Side-chain swaps in a nanobody against a Drosophila acylphosphatase-like protein

Target, an acylphosphatase-like domain-containing protein from Drosophila: MSLRYELSEPIAVYRVSYKLFLPDVKALMPRAAQKANELNVRGYMTYTQCGYAVSGELEGTQEKLEQMMSWLQQETPKGSELPQFGQYQLQLKPGYDDFFCC

Starting nanobody: EVKLVESGGGLVQPGGSLRLSCAASGSEFSFKEMGWYRQTPGKQRDLVADIGLFGKTNYGDSVKGRFTISRDNTKNTVYLQMNSLKPEDTAVYYCYGELWNGVEYWGQGTQVTVSS

Modelled complex:
């Protein structure tokens, strides 16, 4: 049995944008992908500003998004600029079927 | 324009309950923290309760055990359930929100009066 996003579930799906500021985004990306998969959170993470920042979107249930965002904040090193999280946007249908890093 | 709008204030008897709501609009970002302060005539605003984006709460000493703060991030709304109200809880209650860059926003306030 593979984990997949199941559209027949009555549970609401939300999308939240984010931006994180890191001195070493290279170490974060594989860990973020693993964590997203564990939580069944979909979306993407991409470089911005020559590797000093990442941004993207997270998609999932409210509870799982809160867990993922809390984890991302905890992974931000001491002294880094604080993360930015957007508003929860209700989705009529899921836009992502995986979490990918570019 | 960021706006915070309180509702739910009013007159209540001692021992009664009220539920305050505060809806935020106009912000591109979720608030790092939302909460409530109150002010009685002739005194400074005092923290009543606050709640972070991920659910961590903090309460003023005088309201512990009687008030419960909660937050619905999908509606950008914070709630304050006030039980076992006392006359000393009479005050104007202000909603506030803090963004991740430290910028704070405040509501206009709602009057809560606890009187027999």
């Amino acid at each position: 049995m593979s984990l997949r996003y199941e559209l027949s579930e009555p549970i609401a799906v939300y999308r939240v944008s984010y931006k994180l500021f890191l001195p070493d985004v290279k170490a974060l990306m594989p860990r973020a992908a693993q964590k997203a998969n564990e939580l069944n959170v979909r979306g993407y993470m991409t470089y911005t500003q020559c590797g000093y920042a990442v941004s993207g979107e997270l998609e999932g249930t409210q509870e799982k998004l809160e867990q993922m965002m809390s984890w991302l904040q905890q992974e931000t090193p001491k002294g880094s600029e604080l993360p930015q999280f957007g508003q929860y946007q209700l989705q009529l249908k899921p836009g992502y079927d995986d979490f990918f890093c570019c | 324009e960021v706006k915070l709008v309180e509702s739910g204030g009013g007159l209540v008897q001692p021992g009664g309950s009220l539920r305050l709501s505060c809806a935020a609009s106009g912000s591109e970002f979720s608030f790092k923290e939302m909460g409530w302060y109150r002010q009685t005539p002739g005194k400074q605003r005092d923290l009543v309760a606050d709640i972070g984006l991920f659910g961590k709460t903090n309460y003023g000493d005088s309201v512990k055990g009687r008030f419960t703060i909660s937050r619905d991030n999908t509606k950008n709304t914070v709630y304050l359930q006030m039980n076992s109200l006392k006359p000393e809880d009479t005050a104007v209650y202000y909603c506030y929100g803090e963004l991740w860059n430290g910028v704070e926003y405040w509501g206009q306030g709602t009057q809560v009066t606890v009187s027999s």

The target's site comprised a helical face (Q62, E66, M69, S70, Q73), strand residue Y14 and the loop from E81 to Y88. Both chains are numbered sequentially, without an antibody scheme. Every structure and binding outcome here was computed, and nothing was measured.

Initially, the binder's CDR1 ran along the target loop, CDR2 residue F54 lay on the helix, and CDR3 residue W100 reached both. Framework residues N73 and T74 met the area around target Y88. Each candidate was built from and compared with the incumbent, the best design so far. All swaps were in the binder.

F29H, in CDR1, was predicted to weaken binding. The phenylalanine had rested against target Q84 and hydrogen-bonded through its backbone to Q87, whereas the histidine candidate could not be placed reliably. A smaller, more polar ring may have covered Q84 less well.

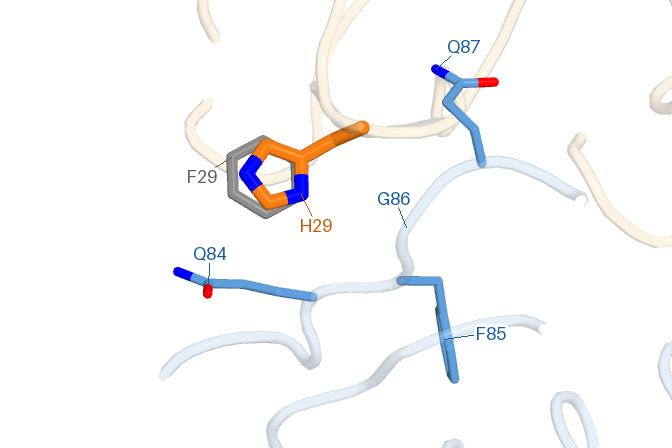
F29H beside target Q84 to Q87, with the old side chain gray, the new one orange and target residues blue. These views use one predicted model apiece and draw its polar contacts as dashes; the discussion ignores those that don't recur across predictions.

With L53V in CDR2, predicted binding was much weaker. The leucine had only grazed target M69 and F85, yet valine left no dependable pose. Its shorter side chain perhaps fell short of that hydrophobic pair.

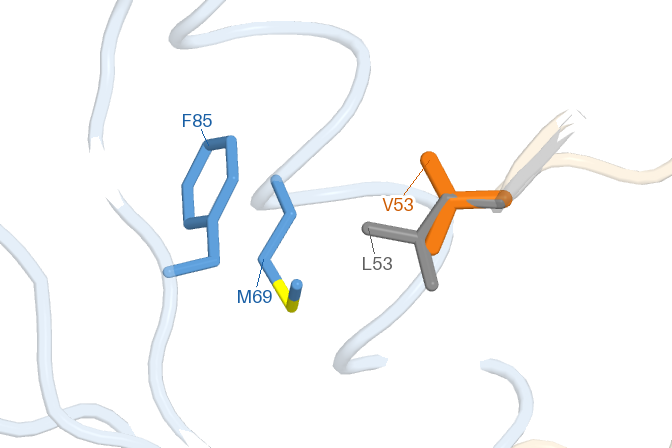
L53V, overlaid on the incumbent's pose, near target M69 and F85.

S30L in CDR1 and L99F in CDR3 together improved the modelled interface, and this candidate became the incumbent. L30 kept the serine's backbone hydrogen bond with target F85 and traded a bond to the G86 backbone for packing against Q87 and Y88. Neither residue at 99 made lasting contact with the target.

Elsewhere, binder E28 gained a backbone bond with target Q87, and L53 settled against F85. Binder W100 picked up target Q84 but left Q73, P83 and F85. Burying leucine against an aromatic ring could explain the gain, though the two swaps were never separated.

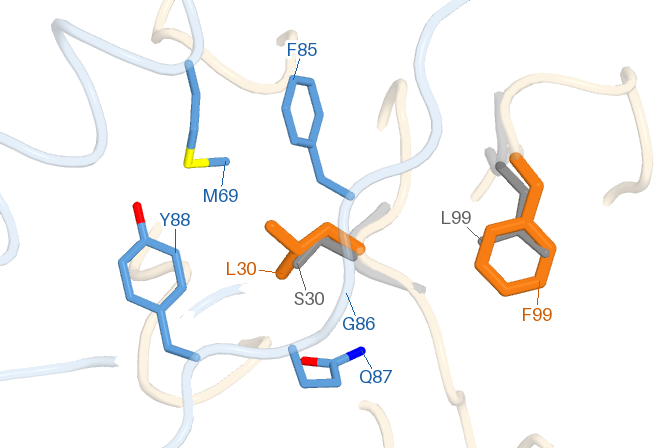
S30L and L99F, with target M69 and F85 to Y88.

The next candidate combined S27T in CDR1 with F54L, and the modelled interaction got much weaker. Binder S27 had made a backbone hydrogen bond to target Q87, while F54 had covered M69, S70 and Q73. No credible pose remained. Either the added branch at 27 or the lost ring at 54 could have been responsible.

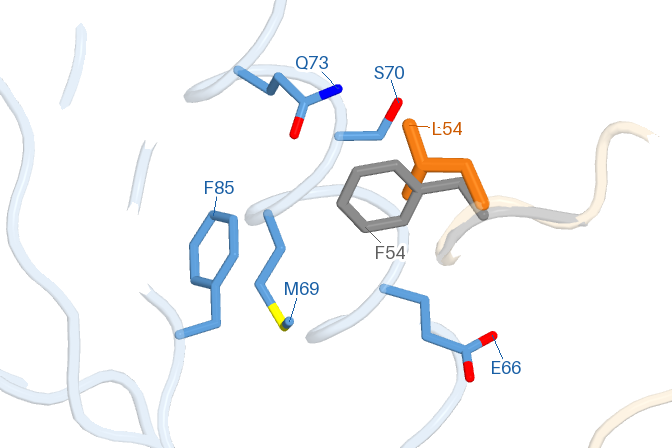
F54L, overlaid on the incumbent's pose, near target M69, S70 and Q73.

F54Y alone made the modelled interface deteriorate sharply. Phenylalanine's packing on target M69, S70 and Q73 gave way to an uncertain placement. Tyrosine adds only a hydroxyl, so this spot may have lacked room or a hydrogen-bond partner for it.

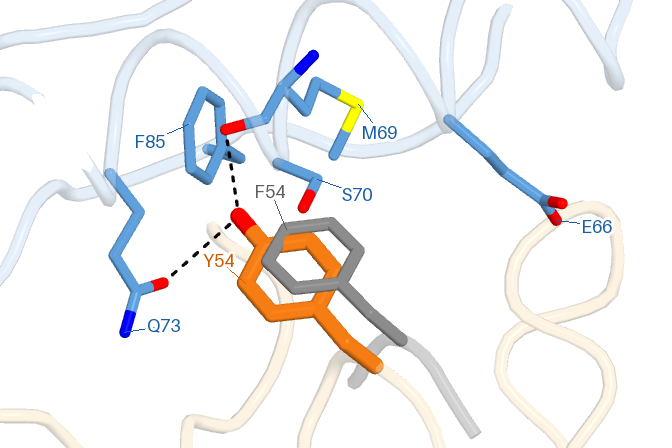
F54Y beside target M69, S70 and Q73.

Pairing L30V with L53M was predicted to weaken binding greatly. The binder's two leucines had lain against target Q87 and Y88, and against F85, respectively, and the candidate had no reliable pose. Valine shortens the reach and methionine adds flexibility, so hydrophobic character alone appeared insufficient.

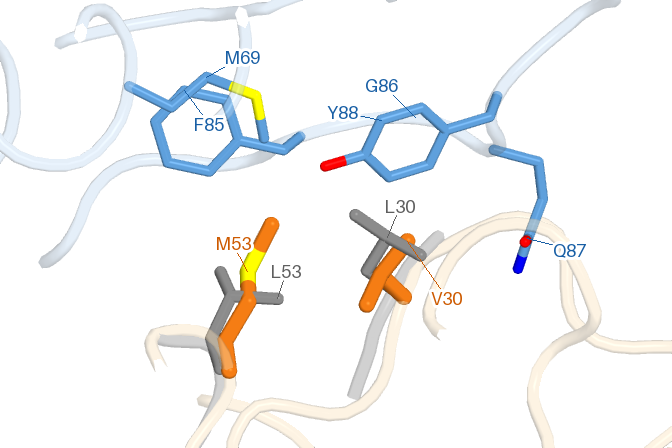
L30V and L53M, with target M69 and F85 to Y88.

E28I, in CDR1, left predicted binding far weaker. The glutamate's contact had been a backbone-to-backbone hydrogen bond with target Q87. Isoleucine could in principle make the same bond, so the contacts did not explain why the pose became uncertain.

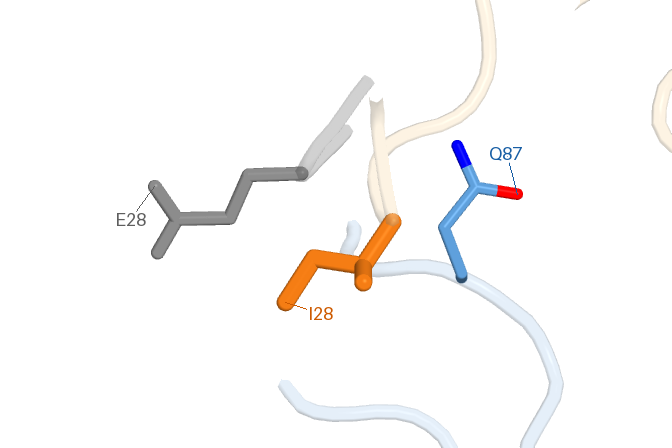
E28I, overlaid on the incumbent's pose, near target Q87.

For F54I, the modelled interaction got weaker. Isoleucine still touched target S70 and Q73 but lost M69, suggesting that it could not span the helix as the flat ring had. Binder K32, D72 and W100 gained contacts with target L82, Q62 and E81, respectively, while the E28 bond to Q87 and the W100 contact with L82 disappeared.

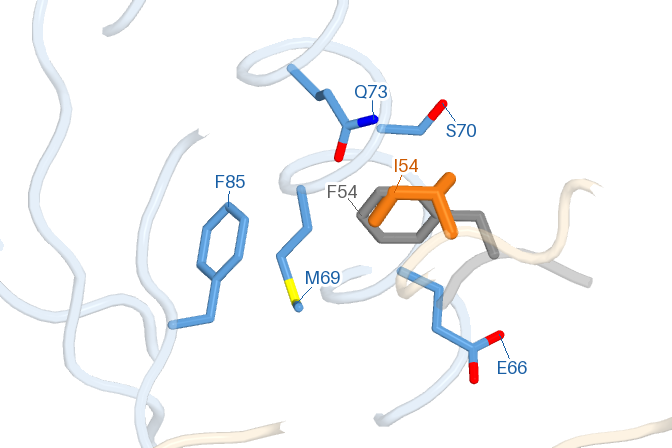
F54I beside target M69, S70 and Q73.

E28Q was predicted to weaken binding markedly. The backbone bond with target Q87 could no longer be confirmed, as no trustworthy pose emerged. Glutamine has nearly glutamate's shape, and isoleucine is also neutral, so the negative charge may have mattered, although no salt bridge was seen.

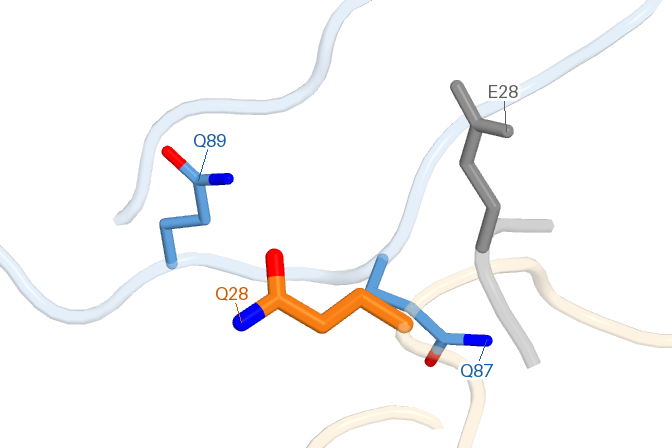
E28Q, overlaid on the incumbent's pose, near target Q87 and Q89.

When E28F and F29G were made together, the modelled interface deteriorated severely. Both original residues had bonded to target Q87 through their backbones, and F29 had also covered Q84. The candidate could not be positioned with confidence. It removed a charge, moved the ring one place and probably loosened CDR1, any of which might have contributed.

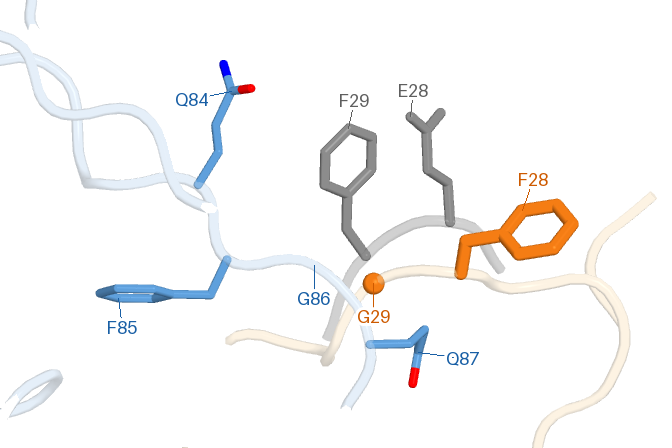
E28F and F29G, overlaid on the incumbent's pose, near target Q84 to Q87.

L30N with F54L gave much weaker predicted binding and no settled pose. Polar asparagine replaced the leucine against target Q87 and Y88, while the ring over M69, S70 and Q73 was lost. Two packing patches were disturbed at once, so neither swap could be singled out.

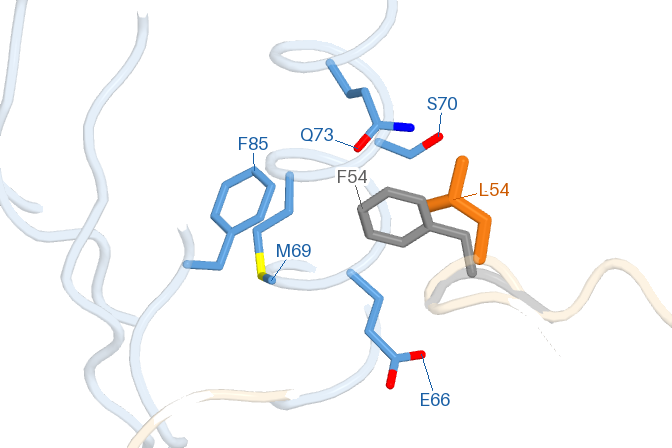
F54L, overlaid on the incumbent's pose, with target E66, M69, S70, Q73 and F85.

After S27D, the modelled interaction was far weaker. Serine had offered a backbone bond to target Q87, and aspartate yielded no reliable placement. A larger, charged residue next to binder E28 might have distorted CDR1, but the contacts gave no direct explanation.

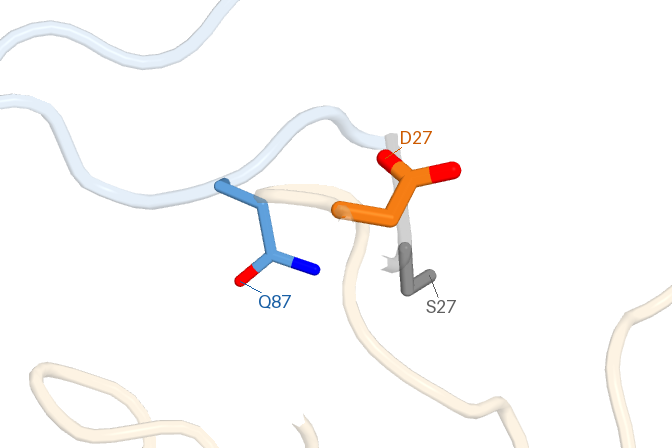
S27D, overlaid on the incumbent's pose, near target Q87.

F29Y was predicted to weaken binding. Tyrosine kept the packing on target Q84 and the backbone bond to Q87, and it added a hydrogen bond to Q84 and contact with F85. The extra contacts thus did not account for the result. As with histidine, a more polar ring may have been costlier to bury.

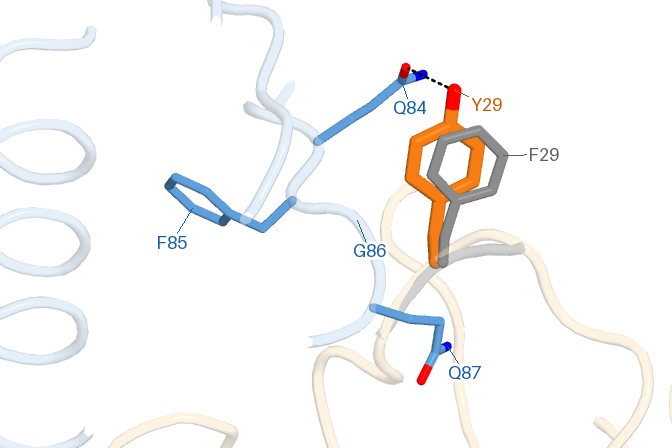
F29Y beside target Q84 to Q87.

With L53F, the modelled interface deteriorated greatly. Leucine had fitted against target F85, whereas phenylalanine produced no convincing pose. Since the smaller valine had also fared badly, this position seemed to need leucine's particular size and shape.

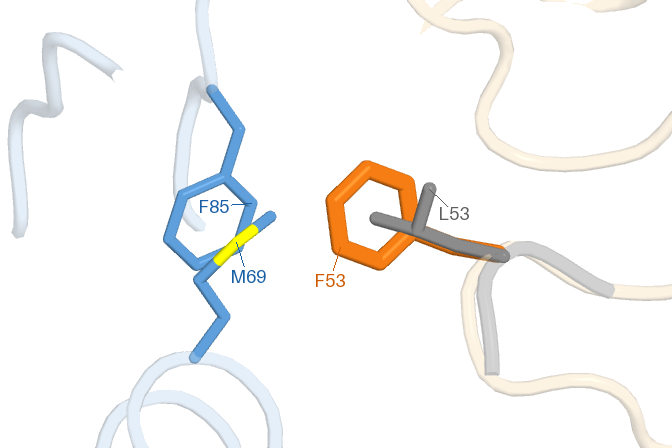
L53F, overlaid on the incumbent's pose, near target M69 and F85.

K32Y, in CDR1, made predicted binding stronger, and the candidate became the incumbent, retaining S30L and L99F. Lysine had only brushed target L82. Tyrosine packed against L82, P83 and F85 and hydrogen-bonded to Q73 and the P83 backbone. It probably suited this spot because its ring covered a hydrophobic patch while polar partners were within reach, linking the target's loop and helix.

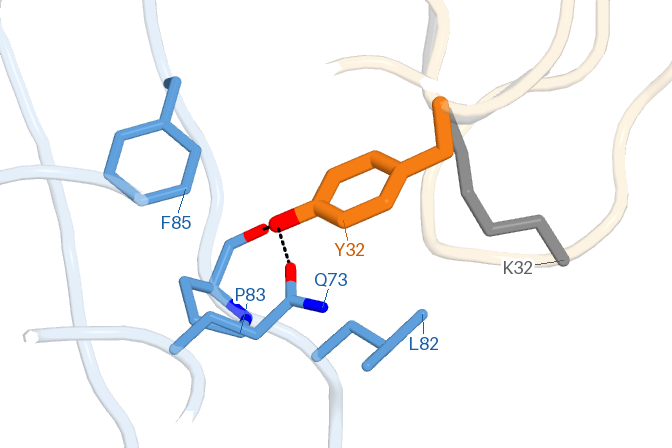
K32Y among target Q73, L82, P83 and F85.

L30M together with F54Q made the modelled interaction much weaker. Flexible methionine replaced the leucine against target Q87 and Y88, and polar glutamine replaced the ring on M69, S70 and Q73. The pose became uncertain. This fitted the earlier losses at 54, but left the effect of methionine unresolved.

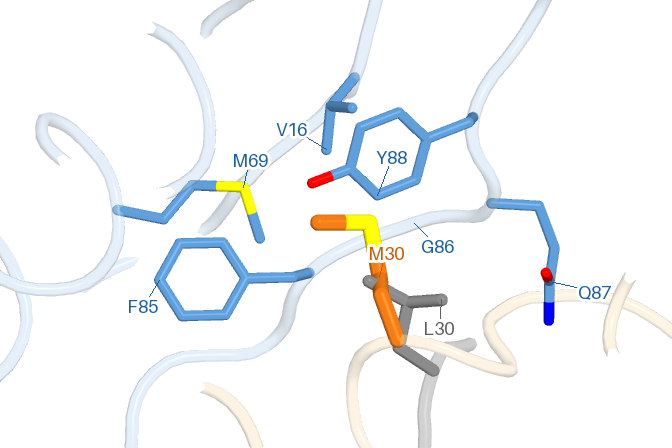
L30M, overlaid on the incumbent's pose, near target F85 to Y88.

The best design carried S30L, K32Y and L99F. Its predicted binding was far stronger than the starting nanobody's, with moderate confidence in the modelled interface.

Final nanobody: EVKLVESGGGLVQPGGSLRLSCAASGSEFLFYEMGWYRQTPGKQRDLVADIGLFGKTNYGDSVKGRFTISRDNTKNTVYLQMNSLKPEDTAVYYCYGEFWNGVEYWGQGTQVTVSS

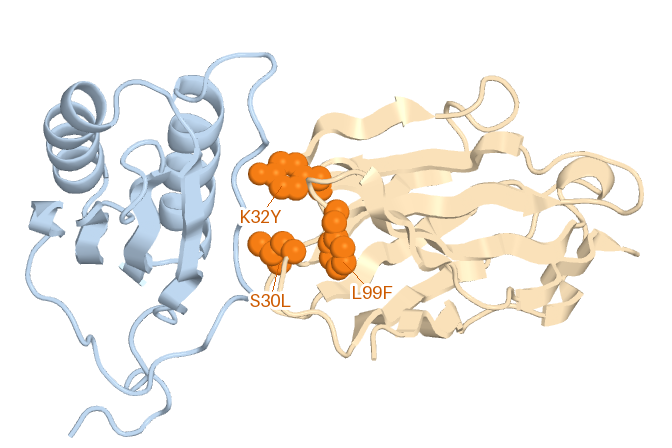
The final complex, with the target pale blue, the binder pale orange and side chains differing from the start as orange spheres.

Overall, the predictions favored a binder whose CDR1 backbone, at 27, 29 and 30, hydrogen-bonded along target F85 and Q87. They preferred serine at 27, glutamate at 28, phenylalanine at 29 over target Q84, and tyrosine at 32 between the target's loop and helix. Leucine at 30 sat well against target Q87 and Y88, though neither it nor F99 was tested alone. In CDR2 they favored leucine at 53 against target F85 and phenylalanine at 54 across M69, S70 and Q73. Binder N73 and T74 around target Y88, and W100 on target E81, L82 and Q84, completed the interface but were never varied.

The predictions argued against more polar rings at 29 or 54, losing the ring at 54, resizing 53, neutralizing 28 or placing aspartate at 27. Tyrosine helped at a position that had hardly engaged the target, but not as a replacement for an already packed phenylalanine.